Side-chain changes in a minibinder against a bacterial peroxiredoxin

The target was a bacterial thioredoxin-dependent peroxiredoxin: MSVEIGKPFPRFALPNQDGKTVKLEDFAGKWLVLYVYPKDDTPGCTIQGKSFTASKADFDDANIAVVGVSEDDVTSHKSFCDKFSFTIDLLADTRHELLKAAGVGQSEWKGTLYWDRTTFVIDPSGVLRRTYLKVKPDGHEQALLKDIAELKAQA

The starting binder had 91 residues: GEREEYEERILEELMEAVREEFGPDVGELYAAIRIAVEMAFDEVKDESDIERVAEFFADEVQFVLFDYGYRPIDEEEVEEIFERPVRKYLR

Predicted complex (target, then binder):
Amino acid sequence: MSVEIGKPFPRFALPNQDGKTVKLEDFAGKWLVLYVYPKDDTPGCTIQGKSFTASKADFDDANIAVVGVSEDDVTSHKSFCDKFSFTIDLLADTRHELLKAAGVGQSEWKGTLYWDRTTFVIDPSGVLRRTYLKVKPDGHEQALLKDIAELKAQA
Amino acid sequence: GEREEYEERILEELMEAVREEFGPDVGELYAAIRIAVEMAFDEVKDESDIERVAEFFADEVQFVLFDYGYRPIDEEEVEEIFERPVRKYLR
Repeated sequence: MSVEIGKPFPRFALPNQDGKTVKLEDFAGKWLVLYVYPKDDTPGCTIQGKSFTASKADFDDANIAVVGVSEDDVTSHKSFCDKFSFTIDLLADTRHELLKAAGVGQSEWKGTLYWDRTTFVIDPSGVLRRTYLKVKPDGHEQALLKDIAELKAQA
Repeated sequence: GEREEYEERILEELMEAVREEFGPDVGELYAAIRIAVEMAFDEVKDESDIERVAEFFADEVQFVLFDYGYRPIDEEEVEEIFERPVRKYLR
């Protein structure tokens, strides 16, 4: 049901904000940060997208791809990316296939369930190396850069 | 500019309400609440929008609290914190 450290991360094939299918195997040979967020156009999700966009050069230099995912659709993602000039892919999991396969938790607000802010670190072989649960956006991108550098040093 | 001064006033008042409710260790909310203020100001064009946008602002603030693991605060207080300065700004 849920994912496990040291095991292959679930495969996925989901459209990004431009309607292009993005797959787990597209990241073979790179570290992948796959971050789950509750909803487009909310302040926390905006901070997170802005932070990853602002740090994109640092992630690129470290050979780390960063990809976001939520249940919002392609049109919503496009509008969100355009509004804030995000340079990262946001994947539309409207059928919840990846969210369920990865065992992402949910929390309720005003009678609606929202997928918890969760980050998965996946190594170049597609193996899950870390999970961050109920993430607070502030400083998360810097913690990821540091933590992945430590994981690389252990190899 | 003049908009930025009203945004700062709202942000300061809201952070005071948040600190009163949850104590002083709420700095993690500052950036998200600032974005909520900015988003609300982008929505208000004239006085006819104020009540609707204040409700939007309150919903955004409450979602920030939920997103960061806090319980809700008084929605009417949040609405008033936005409405009062914005009425002056638009006049």

Binder helix 2 lay against target P43, T46 and I47, while helix 3 reached target W109, Y114, K110 and R117. All structures and binding effects here came from computer prediction, not laboratory measurement. Each trial altered the incumbent, the best design so far. Below, changed residues are the binder's, and the partners they touch are the target's.

Trial 1 was E28D/A31R/A32D/V64M. E28 had paired with K136, A31 had touched I47, and A32 and V64 had met P43. The variant ranked far lower. R31 gained a salt bridge to D138, but D32 lay against I47, where a carboxylate may have been costly to shield from water.

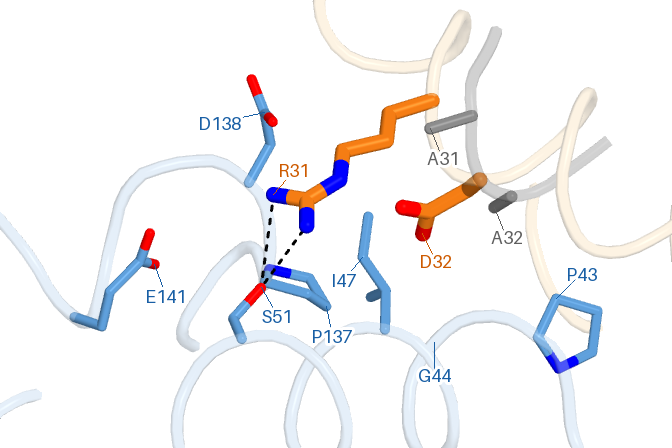
A31R and A32D near target P43, I47 and D138, with old side chains gray, new ones orange and target residues blue. Each close-up shows one of several predicted models, with close polar atoms joined by dashes; the discussion ignores those that don't recur across predictions.

Trial 2, A31F/E60D/F66N/E75R, included F66, which had covered S107, E108, W109 and Y114, and E75, the partner of K110. The predicted effect was negative. N66 kept no stable contact and R75 put positive charge beside K110, both plausible costs.

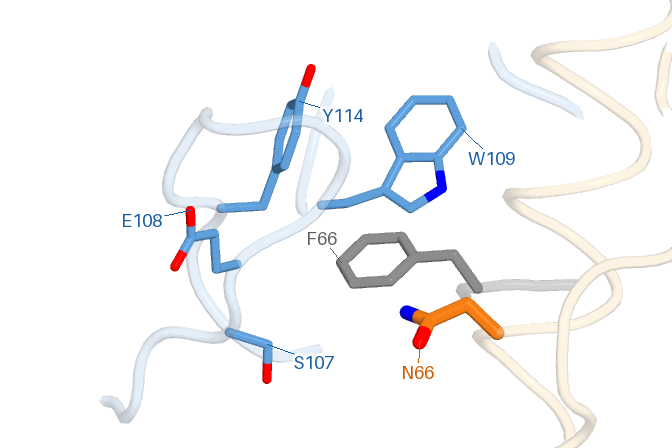
F66N beside target S107, E108, W109 and Y114.

Trial 3 was F56R/Q62N/F66Y/D67E. F56 had lacked a stable partner, Q62 had grazed W109, F66 had covered the W109 strand, and D67 had paired with R117. The variant ranked higher and became the incumbent. R56 formed a salt bridge and a backbone hydrogen bond with D41, N62 settled against W109, Y66 hydrogen-bonded to the E108 backbone, and E67 kept R117. The added polar bonds probably helped, though no change was isolated.

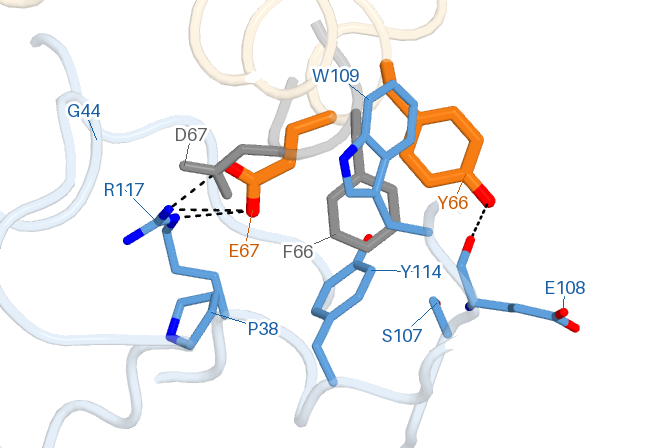
F66Y and D67E with target E108, W109, Y114 and R117.

Trial 4, A32V/R56H/N62W/Y68E, altered A32, which skimmed P43 and I47, along with the partners of D41 (R56), W109 (N62), and K136 and P137 (Y68). The ranking was essentially unchanged, so the incumbent stayed. Fuller packing by V32 and W62 may have offset the loss of D41 at H56 and of P137 at E68.

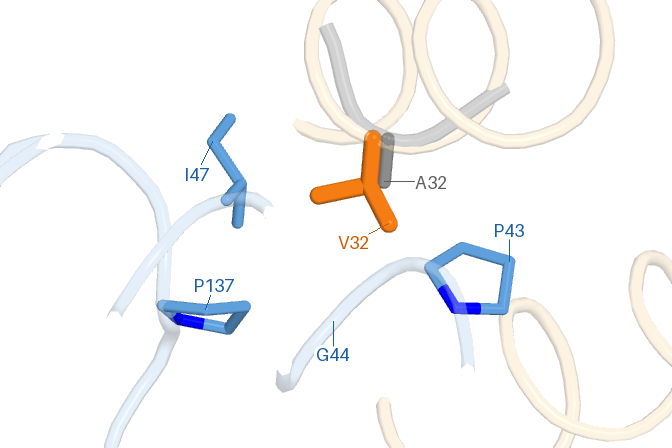
A32V beside target P43 and I47.

Trial 5 was L14V/Y66F/E67D. L14, in helix 1, had no stable target contact, Y66 had bonded to E108, and E67 to R117. This ranked lower. D67 kept its salt bridge, while F66 lost the hydrogen bond and Y114. A smaller residue 14 might also have disturbed the binder's fold.

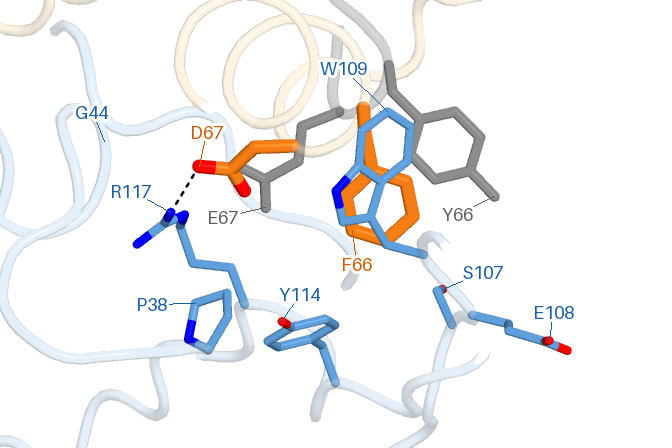
Y66F and E67D near target E108, W109 and R117.

In trial 6, M39V/R56Y/N62Y, the old M39 had spanned D41, T42, P43, T46 and F84, while R56 held D41 and N62 touched W109. The predicted effect was strongly negative. V39 reached only D41, and Y56 found no partner. Valine was probably too short to replace the long, flexible methionine.

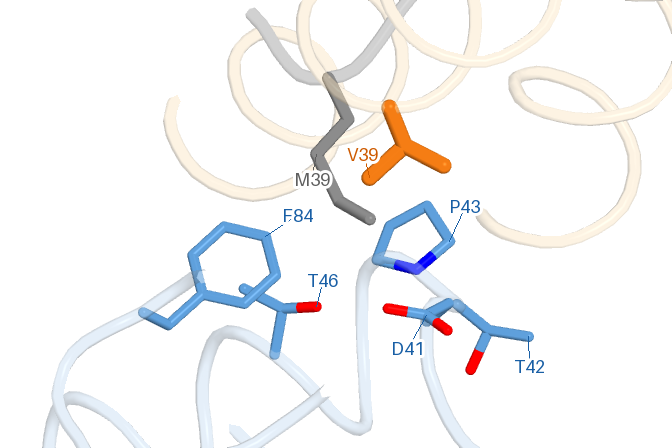
M39V with target D41, T42, P43, T46 and F84.

Trial 7, A32F/N62R/F63L, changed the small A32, N62 beside W109, and F63, which touched P38, W109 and Y114. It ranked lower. F32 made more contacts, but L63 lost P38 and R62 approached K110, where like charges may have repelled.

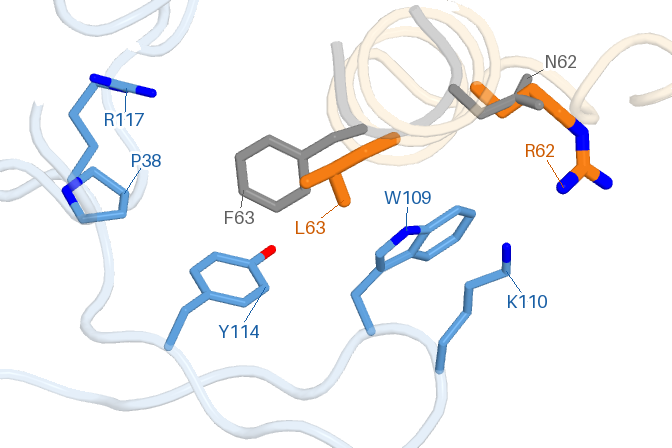
F63L and N62R near target P38, W109 and K110.

Trial 8 was A31G/I35V/D46G/E67D. I35 had touched P43, T46, I47 and K50, A31 had brushed I47 and D138, E67 had held R117, and binder D46 sat in a loop without a partner. The variant ranked much lower. V35 lost K50, and the unchanged R56 let go of D41. Glycine at 31 may also have loosened helix 2.

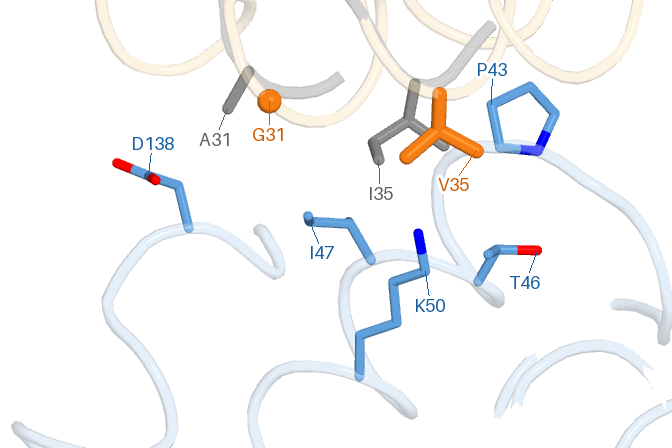
I35V and A31G near target P43, T46, I47 and K50.

Trial 9, E28A/A31L/F63Y/Y68A, involved E28 and Y68 at K136, A31 near I47, and F63 at W109. The predicted effect was negative. L31 gained packing and Y63 kept only W109. The two alanines nearly abandoned K136, a likely cost.

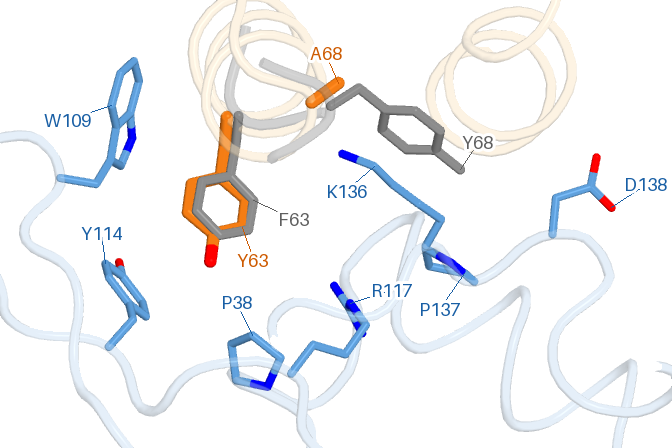
F63Y and Y68A with target W109, K136 and P137.

Trial 10 was D59N/F63Q/E67K/Y68K. D59 had bonded to W109 and K110, E67 had paired with R117, and both rings had rested on the target. It ranked far lower, and the model could not place the binder reliably. Removing two acids and adding two lysines probably suited this positively charged surface poorly.

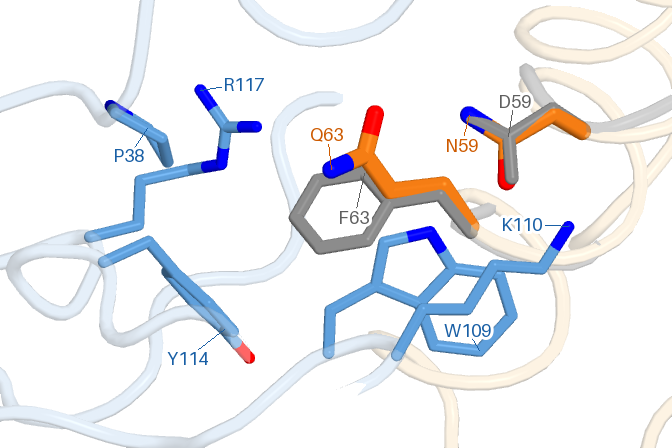
F63Q and D59N, overlaid on the incumbent's pose, near target W109 and K110.

Trial 11, A32L/M39T/F63M, replaced A32 near I47, the wide-reaching M39 and the F63 ring at W109. The predicted effect was strongly negative. L32 and M63 still made contact, but T39 only grazed K83, and R56 lost D41. As with valine, a short residue 39 seemed unable to fill the space.

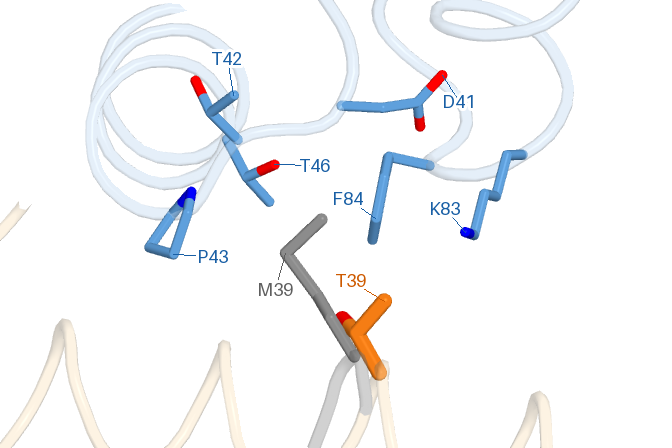
M39T with target P43, T46, K83 and F84.

Trial 12 was E28Y/I35T/F63Q/E75D. E28 and E75 had paired with K136 and K110, I35 had covered the P43 helix, and F63 had met W109. This ranked lower. D75 kept its salt bridge, Y28 had none, and Q63 retained only W109. T35 brought a hydroxyl to a largely nonpolar patch, probably a poor match.

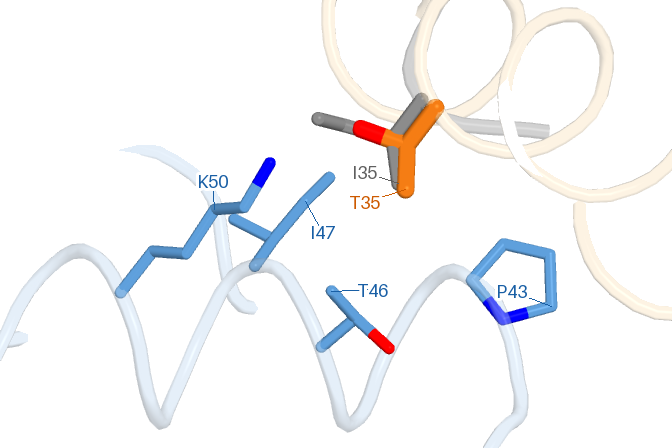
I35T against target P43, T46, I47 and K50.

Trial 13, M39F/E67D/E75L, changed the methionine beside P43 and the partners of R117 and K110. The predicted effect was negative. F39 kept T42, P43 and F84 but lost D41 and T46, perhaps because a rigid ring adapted less well. L75 gave up its salt bridge.

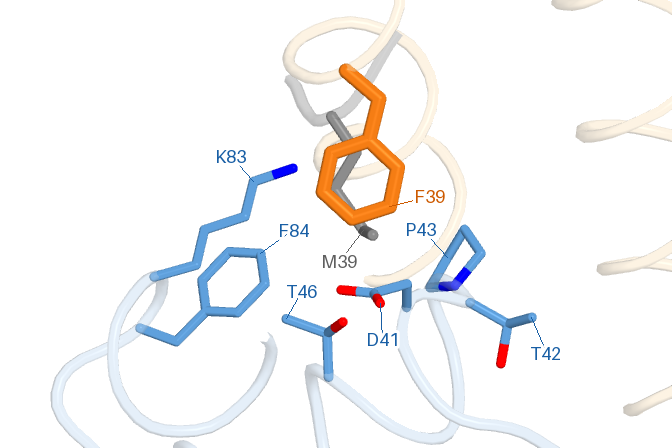
M39F near target T42, P43 and F84.

Trial 14 was A32V/Y66F/E67D, at residues facing P43, E108 and R117 respectively. It ranked about level with the incumbent, which stayed. V32 pressed against P43 and I47, F66 lost its hydrogen bond, and D67 kept R117. Since this differed from trial 5 only at 14 and 32, either L14V had hurt there or A32V compensated here.

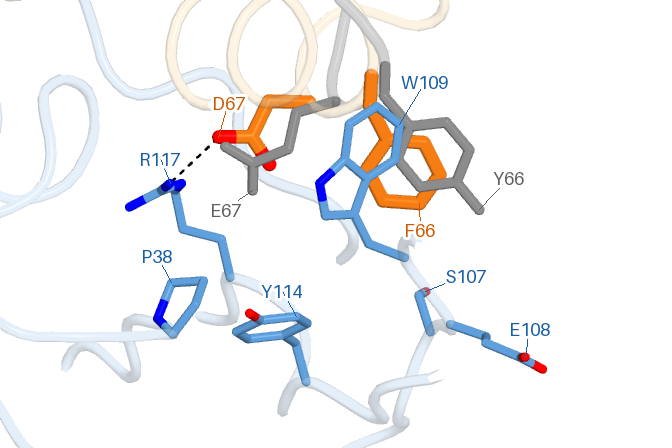
Y66F and E67D with target S107, E108, W109 and R117.

Trial 15, A36F/M39L/N62W, changed two residues touching P43 and one touching W109. The variant ranked far lower, with no trustworthy placement on the target. W62 had been accommodated in trial 4, so crowding by F36 or a poorly fitting L39 seemed likelier causes.

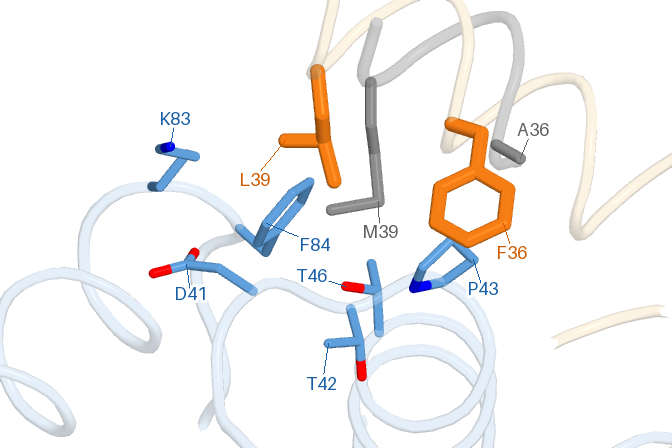
M39L and A36F near target T42, P43 and F84.

Trial 16 was A32V/E60D/F63Y. A32 had skimmed P43 and I47, E60 had touched T42 and P43, and F63 had met P38, W109 and Y114. The predicted effect was positive, making this the incumbent. V32 lay snugly against P43 and I47, a plausible benefit. Yet D60 kept only P43 and Y63 only W109, so contacts did not fully explain the gain.

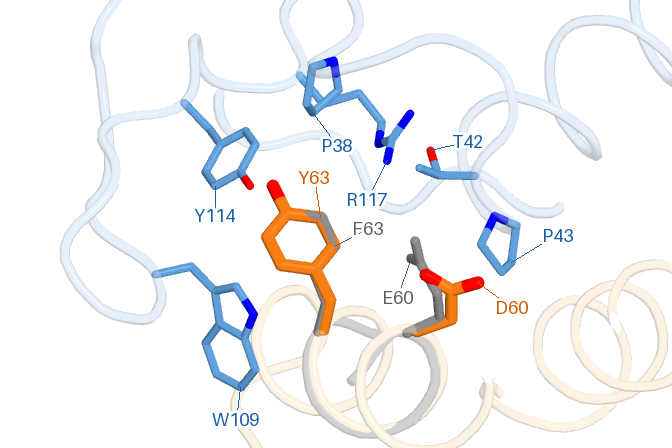
F63Y and E60D near target T42, P43 and W109.

Trial 17, E28H/A31S/Y63V/Y68Q, replaced the K136 partners E28 and Y68, A31 near I47, and Y63 at W109. It ranked lower. H28 made no salt bridge, Q68 lost P137, and V63 met W109 with a smaller surface, any of which could have mattered.

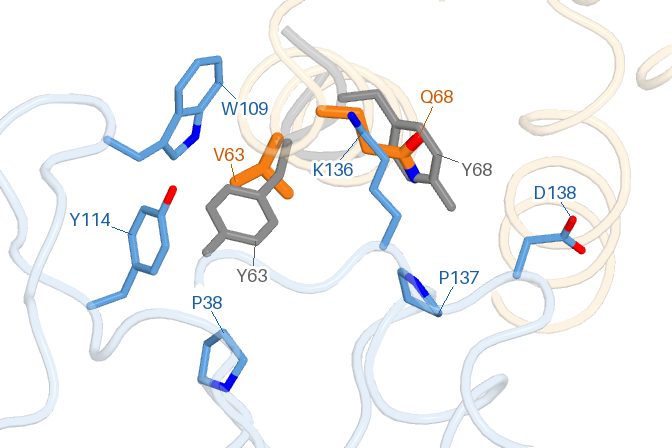
Y68Q and Y63V with target W109, K136 and P137.

Trial 18 was A31G/D59T/Y63T/Y68F. A31 had brushed I47, D59 had bonded to W109 and K110, Y63 had touched W109, and Y68 had covered K136 and P137. The predicted effect was negative. F68 preserved its contacts and T63 hydrogen-bonded to W109, but T59 lost both bonds. That loss, the missing ring at 63 or the glycine may have been responsible.

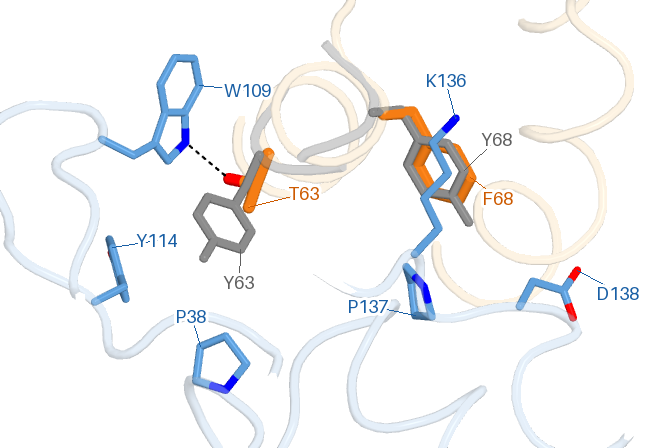
Y68F and Y63T near target W109, K136 and P137.

The best design came from trial 16 and carried A32V/F56R/E60D/Q62N/F63Y/F66Y/D67E. It ranked far higher than the start, with a confidently predicted interface: GEREEYEERILEELMEAVREEFGPDVGELYAVIRIAVEMAFDEVKDESDIERVAERFADDVNYVLYEYGYRPIDEEEVEEIFERPVRKYLR

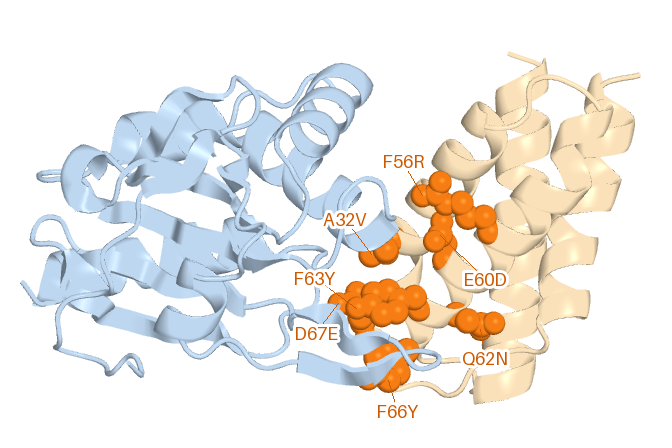
The final complex, with the target pale blue, the binder pale orange and side chains differing from the start as orange spheres.

Although changes always came in groups, the predictions favored a consistent pattern. Against target P43, T46 and I47, they favored nonpolar side chains of fitted size: valine at binder position 32, isoleucine at 35, alanine at 36 and methionine at 39. Every variant replacing M39 ranked lower. Around target W109 they favored aromatic rings at binder 63 and 66, with Y66 also bonding to the E108 backbone, and a ring at 68 covered target K136 and P137.

Around this packing, the predictions favored complementary charges: binder E28 for target K136, D59 and E75 for K110, an acid at 67 for R117, and R56 for D41. They argued against positive charge near target K110 or R117, aspartate or large residues at binder 32, bulk at 36, glycine at 31, and smaller side chains at 35, 39 or 63.